Scientist: The target is dynein light chain from Trichoderma asperellum: MADRPADAVNVREKLEAQIKSADMTEDMQQECIEVAQEAMSKFTIEKDIAQHIKRTMDERKGPTWHCIVGRNFGSFVTHETKHFIYFYLGHCAILLFKTQ

The starting nanobody is: QVQLQESGGGLVQPGGSLRLSCAASGRTFSYYAMGWFRQAPGKGREFVASISLSGSSTDYTDSVKGRFTISRDNAKNTMYLQMNNLKPEDTATYYCARLLGISLSSRDYDAHHWGQGTQVTVSS

Backbone model:
């Protein structure tokens, strides 16, 4: 299903978030989802969404965060303890984790 | 650190009813599918029922279909299991857990965040 233009705020704000895996505090899980929701309200291209999420987390929580945004990917990563989340936002998969 | 607390178990006669509750701490309850599992003495832990994030989809093991109803209230961070027409074979410790799989039928669960369980005993 095609997304509307970037200014279709009401459609993007209603995307359902579903956590699939997390090694992360409850407050940080919530923050990661909110940052991703904001990124998807501003950007439509997956790499721009990922960039916004990564840069926001680096600024707020310190480097070094990594973010992958897509629909169909496999992954296997090493991450800093308590700094890993994998979740869906609508049909988009978001992998977000921190390394030293 | 989420904590899950089951309650509502007890001793009941065959044909009776109980309503189990699973209260979750933290802010992320609505982001997880949830499930009920049970473990009878001398048996492994088995799936009972599961429910999607919003409560719009549910799944049940065959032996409880039509007798048990799973539900959730995301505003209260609570999941429920209404158990009607209870039978002696329903006797078990009941646990709630967050589900990790994409499908309700995958029955994958978060082993690190079990509740302590609530005992249901059905005997005459």
């Amino acid at each position: 299903m095609a997304d509307r233009p970037a200014d279709a705020v009401n459609v993007r704000e209603k995307l359902e978030a579903q956590i699939k895996s997390a090694d992360m505090t409850e407050d940080m899980q919530q923050e990661c989802i909110e940052v991703a929701q904001e990124a998807m309200s501003k950007f439509t291209i997956e790499k721009d969404i990922a960039q916004h999420i990564k840069r926001t987390m680096d600024e707020r929580k310190g480097p070094t965060w990594h973010c992958i945004v897509g629909r169909n990917f496999g992954s296997f990563v090493t991450h800093e303890t308590k700094h890993f989340i994998y979740f869906y936002l609508g049909h988009c998969a978001i992998l977000l984790f921190k390394t030293q | 650190q989420v904590q899950l607390q089951e309650s509502g178990g007890g001793l009941v006669q065959p044909g009776g009813s109980l309503r189990l509750s699973c209260a979750a701490s933290g802010r992320t309850f609505s982001y997880y599918a949830m499930g009920w599992f049970r473990q009878a003495p001398g048996k492994g832990r088995e799936f009972v029922a599961s429910i999607s994030l919003s409560g719009s989809s549910t799944d049940y093991t065959d032996s409880v279909k039509g007798r048990f109803t799973i539900s959730r209230d995301n505003a209260k961070n609570t999941m429920y299991l209404q158990m009607n027409n209870l039978k002696p074979e329903d006797t078990a410790t009941y646990y709630c857990a967050r589900l990790l799989g994409i499908s309700l039928s995958s029955r994958d669960y978060d082993a690190h965040h079990w509740g302590q369980g609530t005992q249901v005993t059905v005997s005459s």

With residues numbered sequentially along each chain, how does it sit?

Colleague: Mostly through CDR1, where Arg27, Thr28, Tyr31 and Tyr32 meet a target helix spanning Glu26 to Ile33 and a strand around Ile19. In CDR3, Arg98 forms a salt bridge with target Glu26, Gly101 hydrogen-bonds to Lys20, and Ile102 rests against Tyr88. All structures and binding effects here are computed, coming from predicted complexes and their interface scores rather than measurement.

Scientist: What happens with T28K and Y31E in CDR1?

Colleague: Thr28 hydrogen-bonds to target Glu26 and lies against Gln29. Tyr31 covers Ala17, Ile19, Gln30 and Ile33, with hydrogen bonds to Gln30 and the Ile19 backbone. The modelled interface deteriorates sharply, leaving no reliable placement. A charge on that largely nonpolar patch may be costly, though either substitution could be responsible.

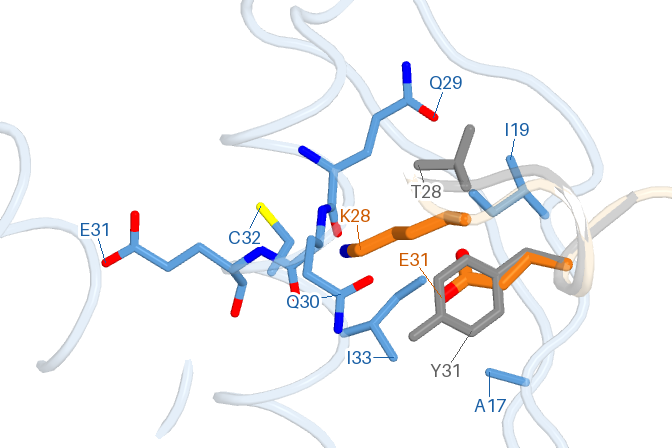
Y31E and T28K are overlaid on the earlier pose near target Ile19, Gln29 and Ile33, with old side chains gray, new ones orange and target residues blue. The close-ups each come from a single predicted structure, whose polar contacts are dashed; the text counts only contacts that most of the models share.

Scientist: And L53S with L100E?

Colleague: Leu53 in CDR2 leans on target Glu16 and Gln18, while Leu100 in CDR3 grazes Lys20. The pair is far superior by the score and becomes the working design. Ser53 hydrogen-bonds to Gln18 and the Ala17 backbone, and neighboring Ser54 reaches Glu16, although Arg98 loses its salt bridge. Glu100 stays peripheral. A small hydroxyl plausibly suits this polar strand, but the substitutions are not separated.

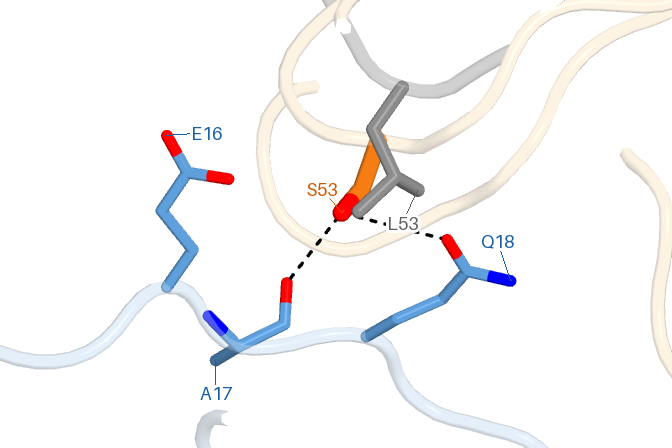
L53S is shown with target Glu16, Ala17 and Gln18.

Scientist: How about S54T and L104V?

Colleague: Ser54 hydrogen-bonds to target Glu16, and Leu104 in CDR3 has no consistent partner. The score is about level, so neither is kept. Thr54 offers Glu16 the same hydroxyl, and Val104 likewise finds no partner.

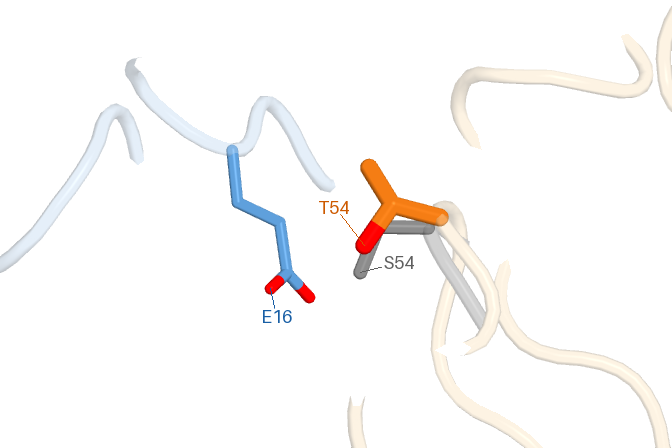
S54T is shown beside target Glu16.

Scientist: The next round combines T28S and S52D.

Colleague: Thr28 nestles against target Glu26 and Gln29, while Ser52 in CDR2 just brushes Gln18. This variant is inferior by the score and is dropped. Ser28 hydrogen-bonds to Glu26 but loses the packing, and Asp52 remains marginal. The missing methyl group may matter, as may the added negative charge.

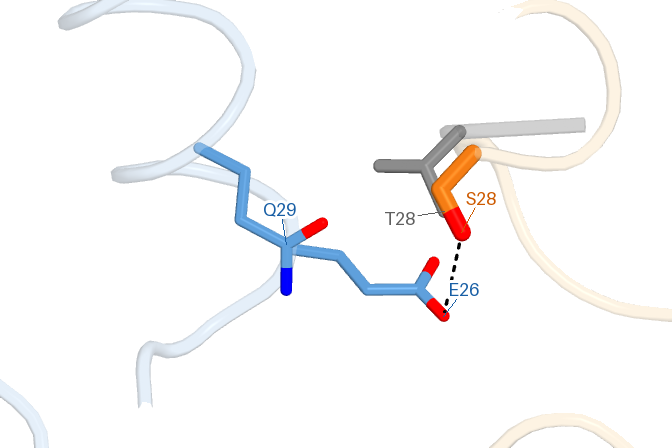
T28S is shown with target Glu26 and Gln29.

Scientist: What do Y31L and I102F do?

Colleague: Tyr31 still spreads across target Ala17, Ile19, Gln30 and Ile33, whereas Ile102 by now lacks a stable contact. The modelled interface improves, and both join the working design. Leu31 touches less but retains the packing and backbone hydrogen bond with Ile19. Phe102 settles against target Tyr86, and the Arg27 backbone gains a hydrogen bond to Gln30. The new aromatic contact could explain the gain, though leucine may contribute too.

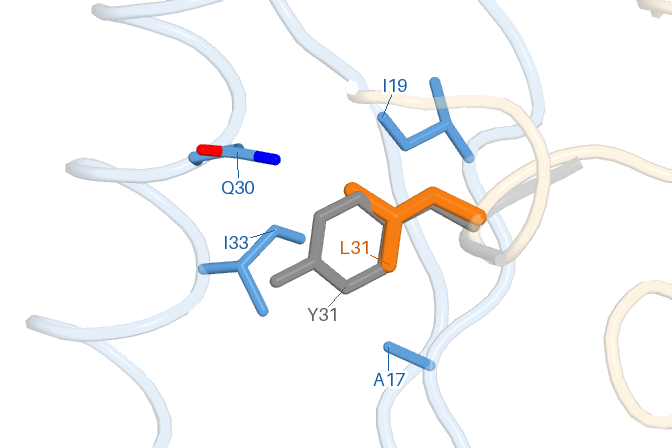
Y31L is shown with target Ala17, Ile19, Gln30 and Ile33.

Scientist: Then L31V with S56N?

Colleague: Leu31 holds target Ile19 through side chain and backbone, and Ser56 in CDR2 skims Glu16. By the score, the result is far inferior. Val31 keeps both Ile19 interactions and also touches Ile33, Asn56 stays marginal, and Thr28 loses its hydrogen bond to Glu26. These modest shifts don't explain so large a drop.

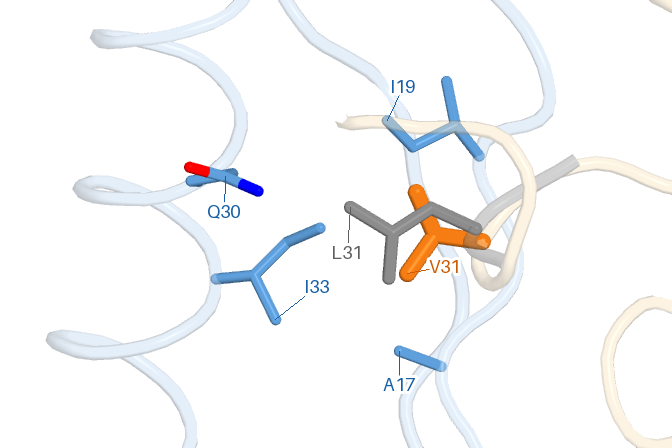
L31V is shown with target Ala17, Ile19, Gln30 and Ile33.

Scientist: Where do S53D and F102M lead?

Colleague: Ser53 hydrogen-bonds to target Ala17 and Gln18, and Phe102 lies against Tyr86. The interface deteriorates severely in the prediction, with no dependable binding position. Aspartate cannot replace serine's hydrogen-bond donor and brings negative charge near target Glu16, while methionine gives up the ring. Either might be the cause.

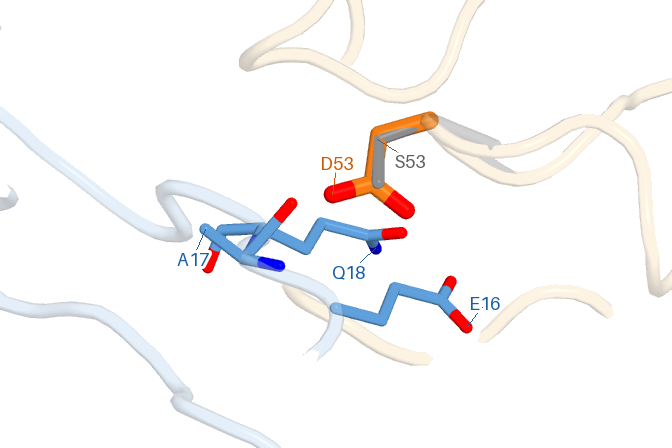
S53D is overlaid on the earlier pose near target Glu16, Ala17 and Gln18.

Scientist: Back in CDR1, what about R27N and T28E?

Colleague: Arg27 forms a salt bridge with target Asp27 and hydrogen-bonds to Glu26 and Gln30. Thr28 contacts Glu26 and Gln29. This pair is far inferior by the score, and no convincing complex emerges. Removing a positive charge and adding a negative one probably both disfavor this acidic stretch of helix.

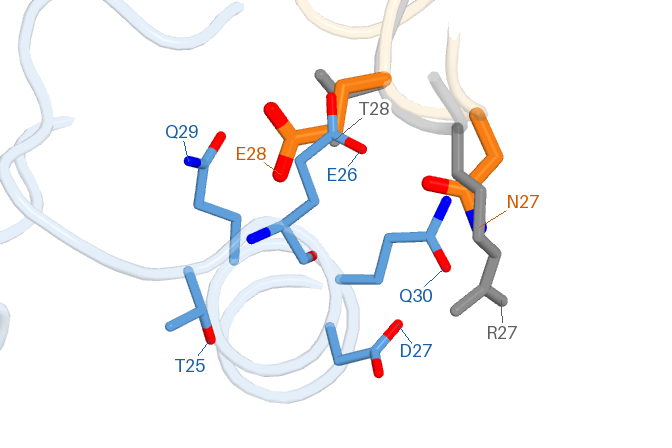
R27N and T28E are overlaid on the earlier pose near target Glu26, Asp27, Gln29 and Gln30.

Scientist: And R27L alone?

Colleague: Besides pairing with target Asp27, Arg27 packs along Gln30. With leucine, the modelled interface deteriorates drastically and the placement becomes uncertain. This single substitution isolates position 27, and suggests that nonpolar bulk cannot stand in for a long, positively charged side chain.

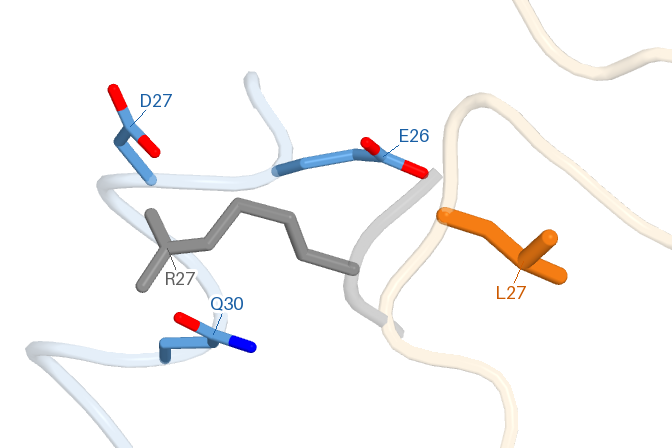
R27L is overlaid on the earlier pose near target Glu26, Asp27 and Gln30.

Scientist: How does R27K fare?

Colleague: It replaces the same arginine facing target Asp27 and Gln30. Lysine is superior by the score and enters the working design. It preserves the salt bridge, the backbone hydrogen bonds and the packing on Gln30, losing only the side-chain hydrogen bond to Gln30. The retained charge likely explains why it is tolerated, but the contacts don't show why it beats arginine.

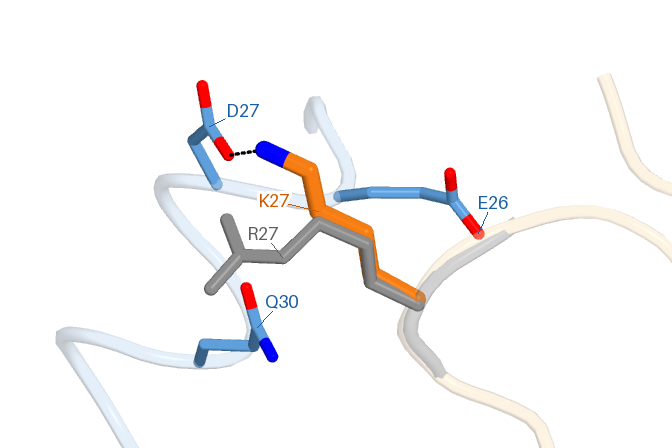
R27K is shown with target Glu26, Asp27 and Gln30.

Scientist: What about Y109M in CDR3?

Colleague: Tyr109 makes no lasting contact with the target. The score hardly moves, and tyrosine stays. Met109 has no partner either, which presumably accounts for the tie, although Thr28 gains a backbone hydrogen bond to target Glu26.

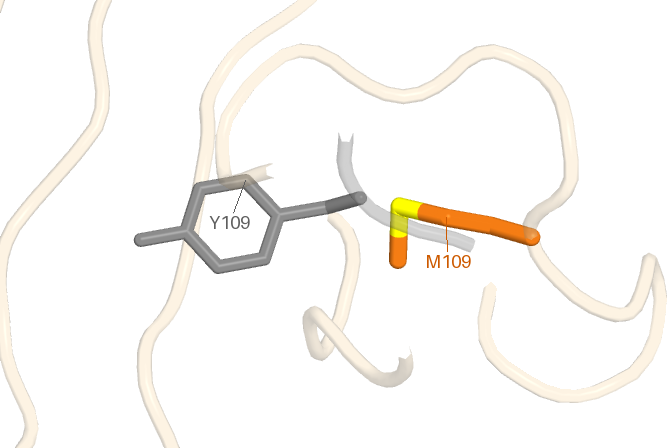
Y109M is shown with the old binder laid onto the new pose and no target residue close enough to draw.

Scientist: Suppose L31K comes with Y32H.

Colleague: Leu31 sits against target Ile19 and Ile33, while Tyr32 presses on Ile19 and hydrogen-bonds to Gln29. The modelled interface deteriorates greatly, with no trustworthy arrangement. Lysine would put a charge among isoleucines, and the shorter histidine may not reach Gln29, but their shares are unknown.

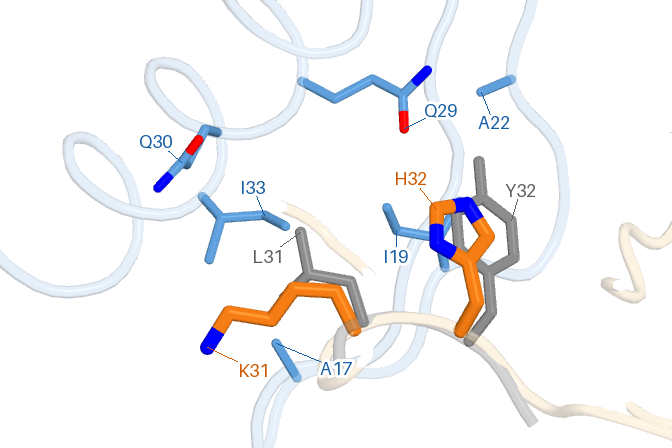
L31K and Y32H are shown with target Ile19, Gln29, Gln30 and Ile33.

Scientist: And K27I with Y32E?

Colleague: Lys27 supplies the salt bridge to target Asp27, and Tyr32 links Ile19 with Gln29. The variant scores as far inferior, again without a credible placement. Losing the charge at 27 could suffice, judging by R27L, so the cost of glutamate at 32 remains unclear.

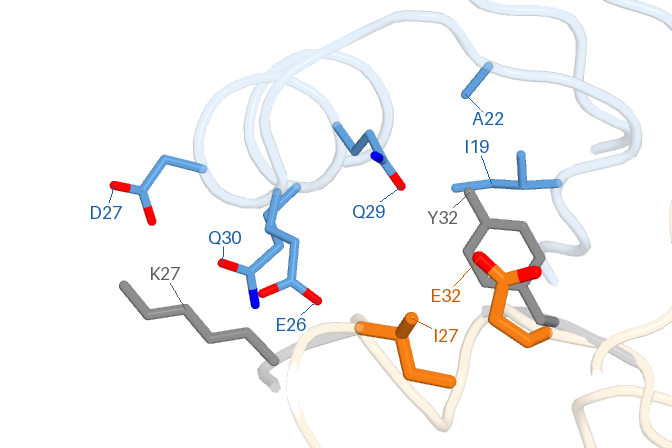
K27I and Y32E are overlaid on the earlier pose near target Ile19, Asp27, Gln29 and Gln30.

Scientist: What does S54K do by itself?

Colleague: Ser54 touches target Glu16 and hydrogen-bonds to it. The modelled interface comes out about even, so serine remains. Lys54 lies against Glu16 with neither a hydrogen bond nor a salt bridge. Since threonine also ties, this position seems permissive.

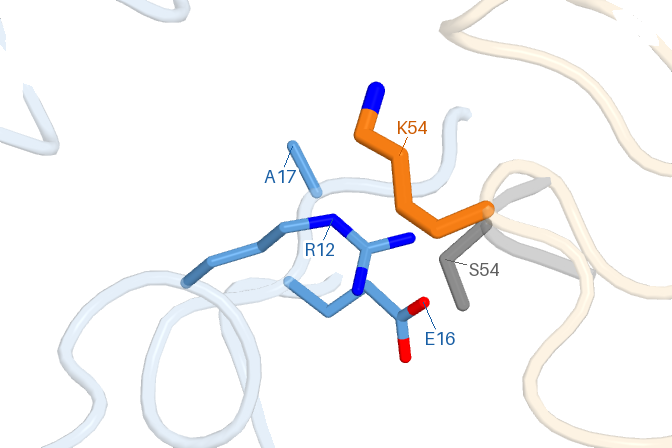
S54K is shown with target Arg12, Glu16 and Ala17.

Scientist: And G26R, in CDR1?

Colleague: The binder's Gly26 makes only glancing contact with target Glu26. Arginine proves inferior by the score and is left out. It packs against Glu26, and Arg98 regains its salt bridge there, but Lys27 loses both its backbone hydrogen bond to Glu26 and its salt bridge with Asp27. The added bulk seems to disturb a more valuable neighbor.

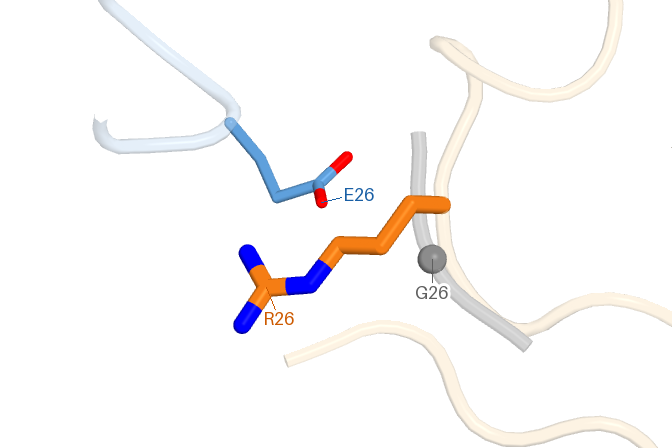
G26R is shown beside target Glu26.

Scientist: What comes of E100T?

Colleague: Glu100 in CDR3 only grazes target Lys20. The score is essentially unchanged, and glutamate stays. Thr100 packs against Lys20 without evident benefit, so negative charge appears unnecessary here. That hints, without proving it, that Ser53 drives the gain of the L53S and L100E pair.

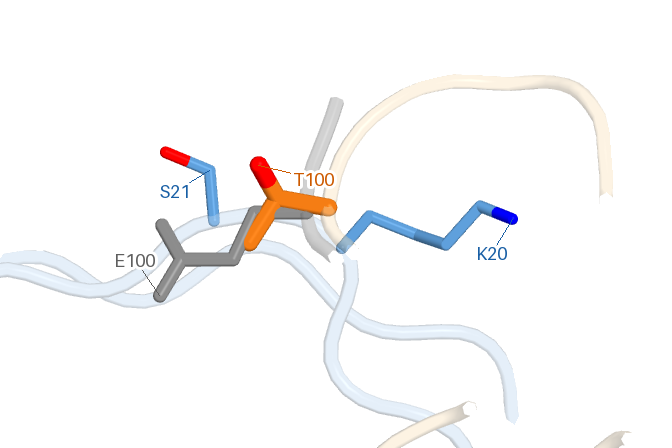
E100T is shown with target Lys20 and Ser21.

Scientist: Which design is best overall?

Colleague: The one carrying R27K, Y31L, L53S, L100E and I102F. It is far superior to the start by the score, with a confidently predicted interface: QVQLQESGGGLVQPGGSLRLSCAASGKTFSLYAMGWFRQAPGKGREFVASISSSGSSTDYTDSVKGRFTISRDNAKNTMYLQMNNLKPEDTATYYCARLEGFSLSSRDYDAHHWGQGTQVTVSS

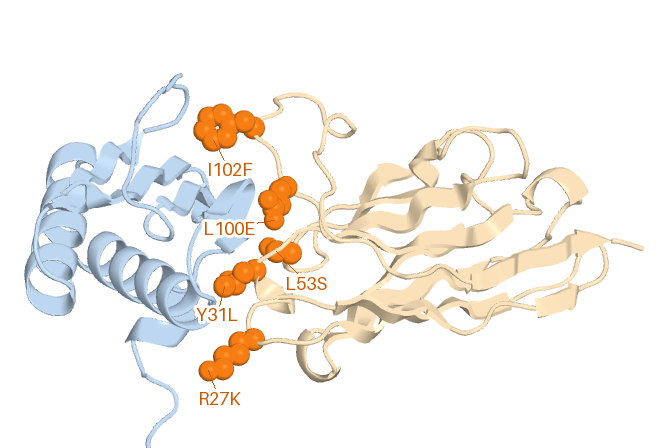
The final complex shows the target in pale blue, the binder in pale orange, and side chains that differ from the start as orange spheres.

Scientist: So what does this target want from a binder?

Colleague: The predictions favor a long, positive side chain at binder position 27 facing target Asp27, with lysine ahead of arginine and glycine kept beside it at 26. That is the clearest evidence, because it comes from single substitutions.

Paired substitutions point, less firmly, to threonine at 28 against target Glu26 and Gln29, leucine at 31 on Ile19 and Ile33, and tyrosine at 32 between Ile19 and Gln29. They also favor a small hydrogen-bond donor at 53 beside Ala17 and Gln18, and an aromatic ring at 102 against Tyr86. The backbones of binder residues 31 and 101 hydrogen-bond to the target strand at Ile19 and Lys20, while positions 54, 100, 104 and 109 tolerate the changes tried.

The predictions argue against an uncharged residue at 27 or a bulky one at 26. More tentatively, they disfavor charges at 28, 31 and 32, valine at 31, and acidic side chains at 52 and 53.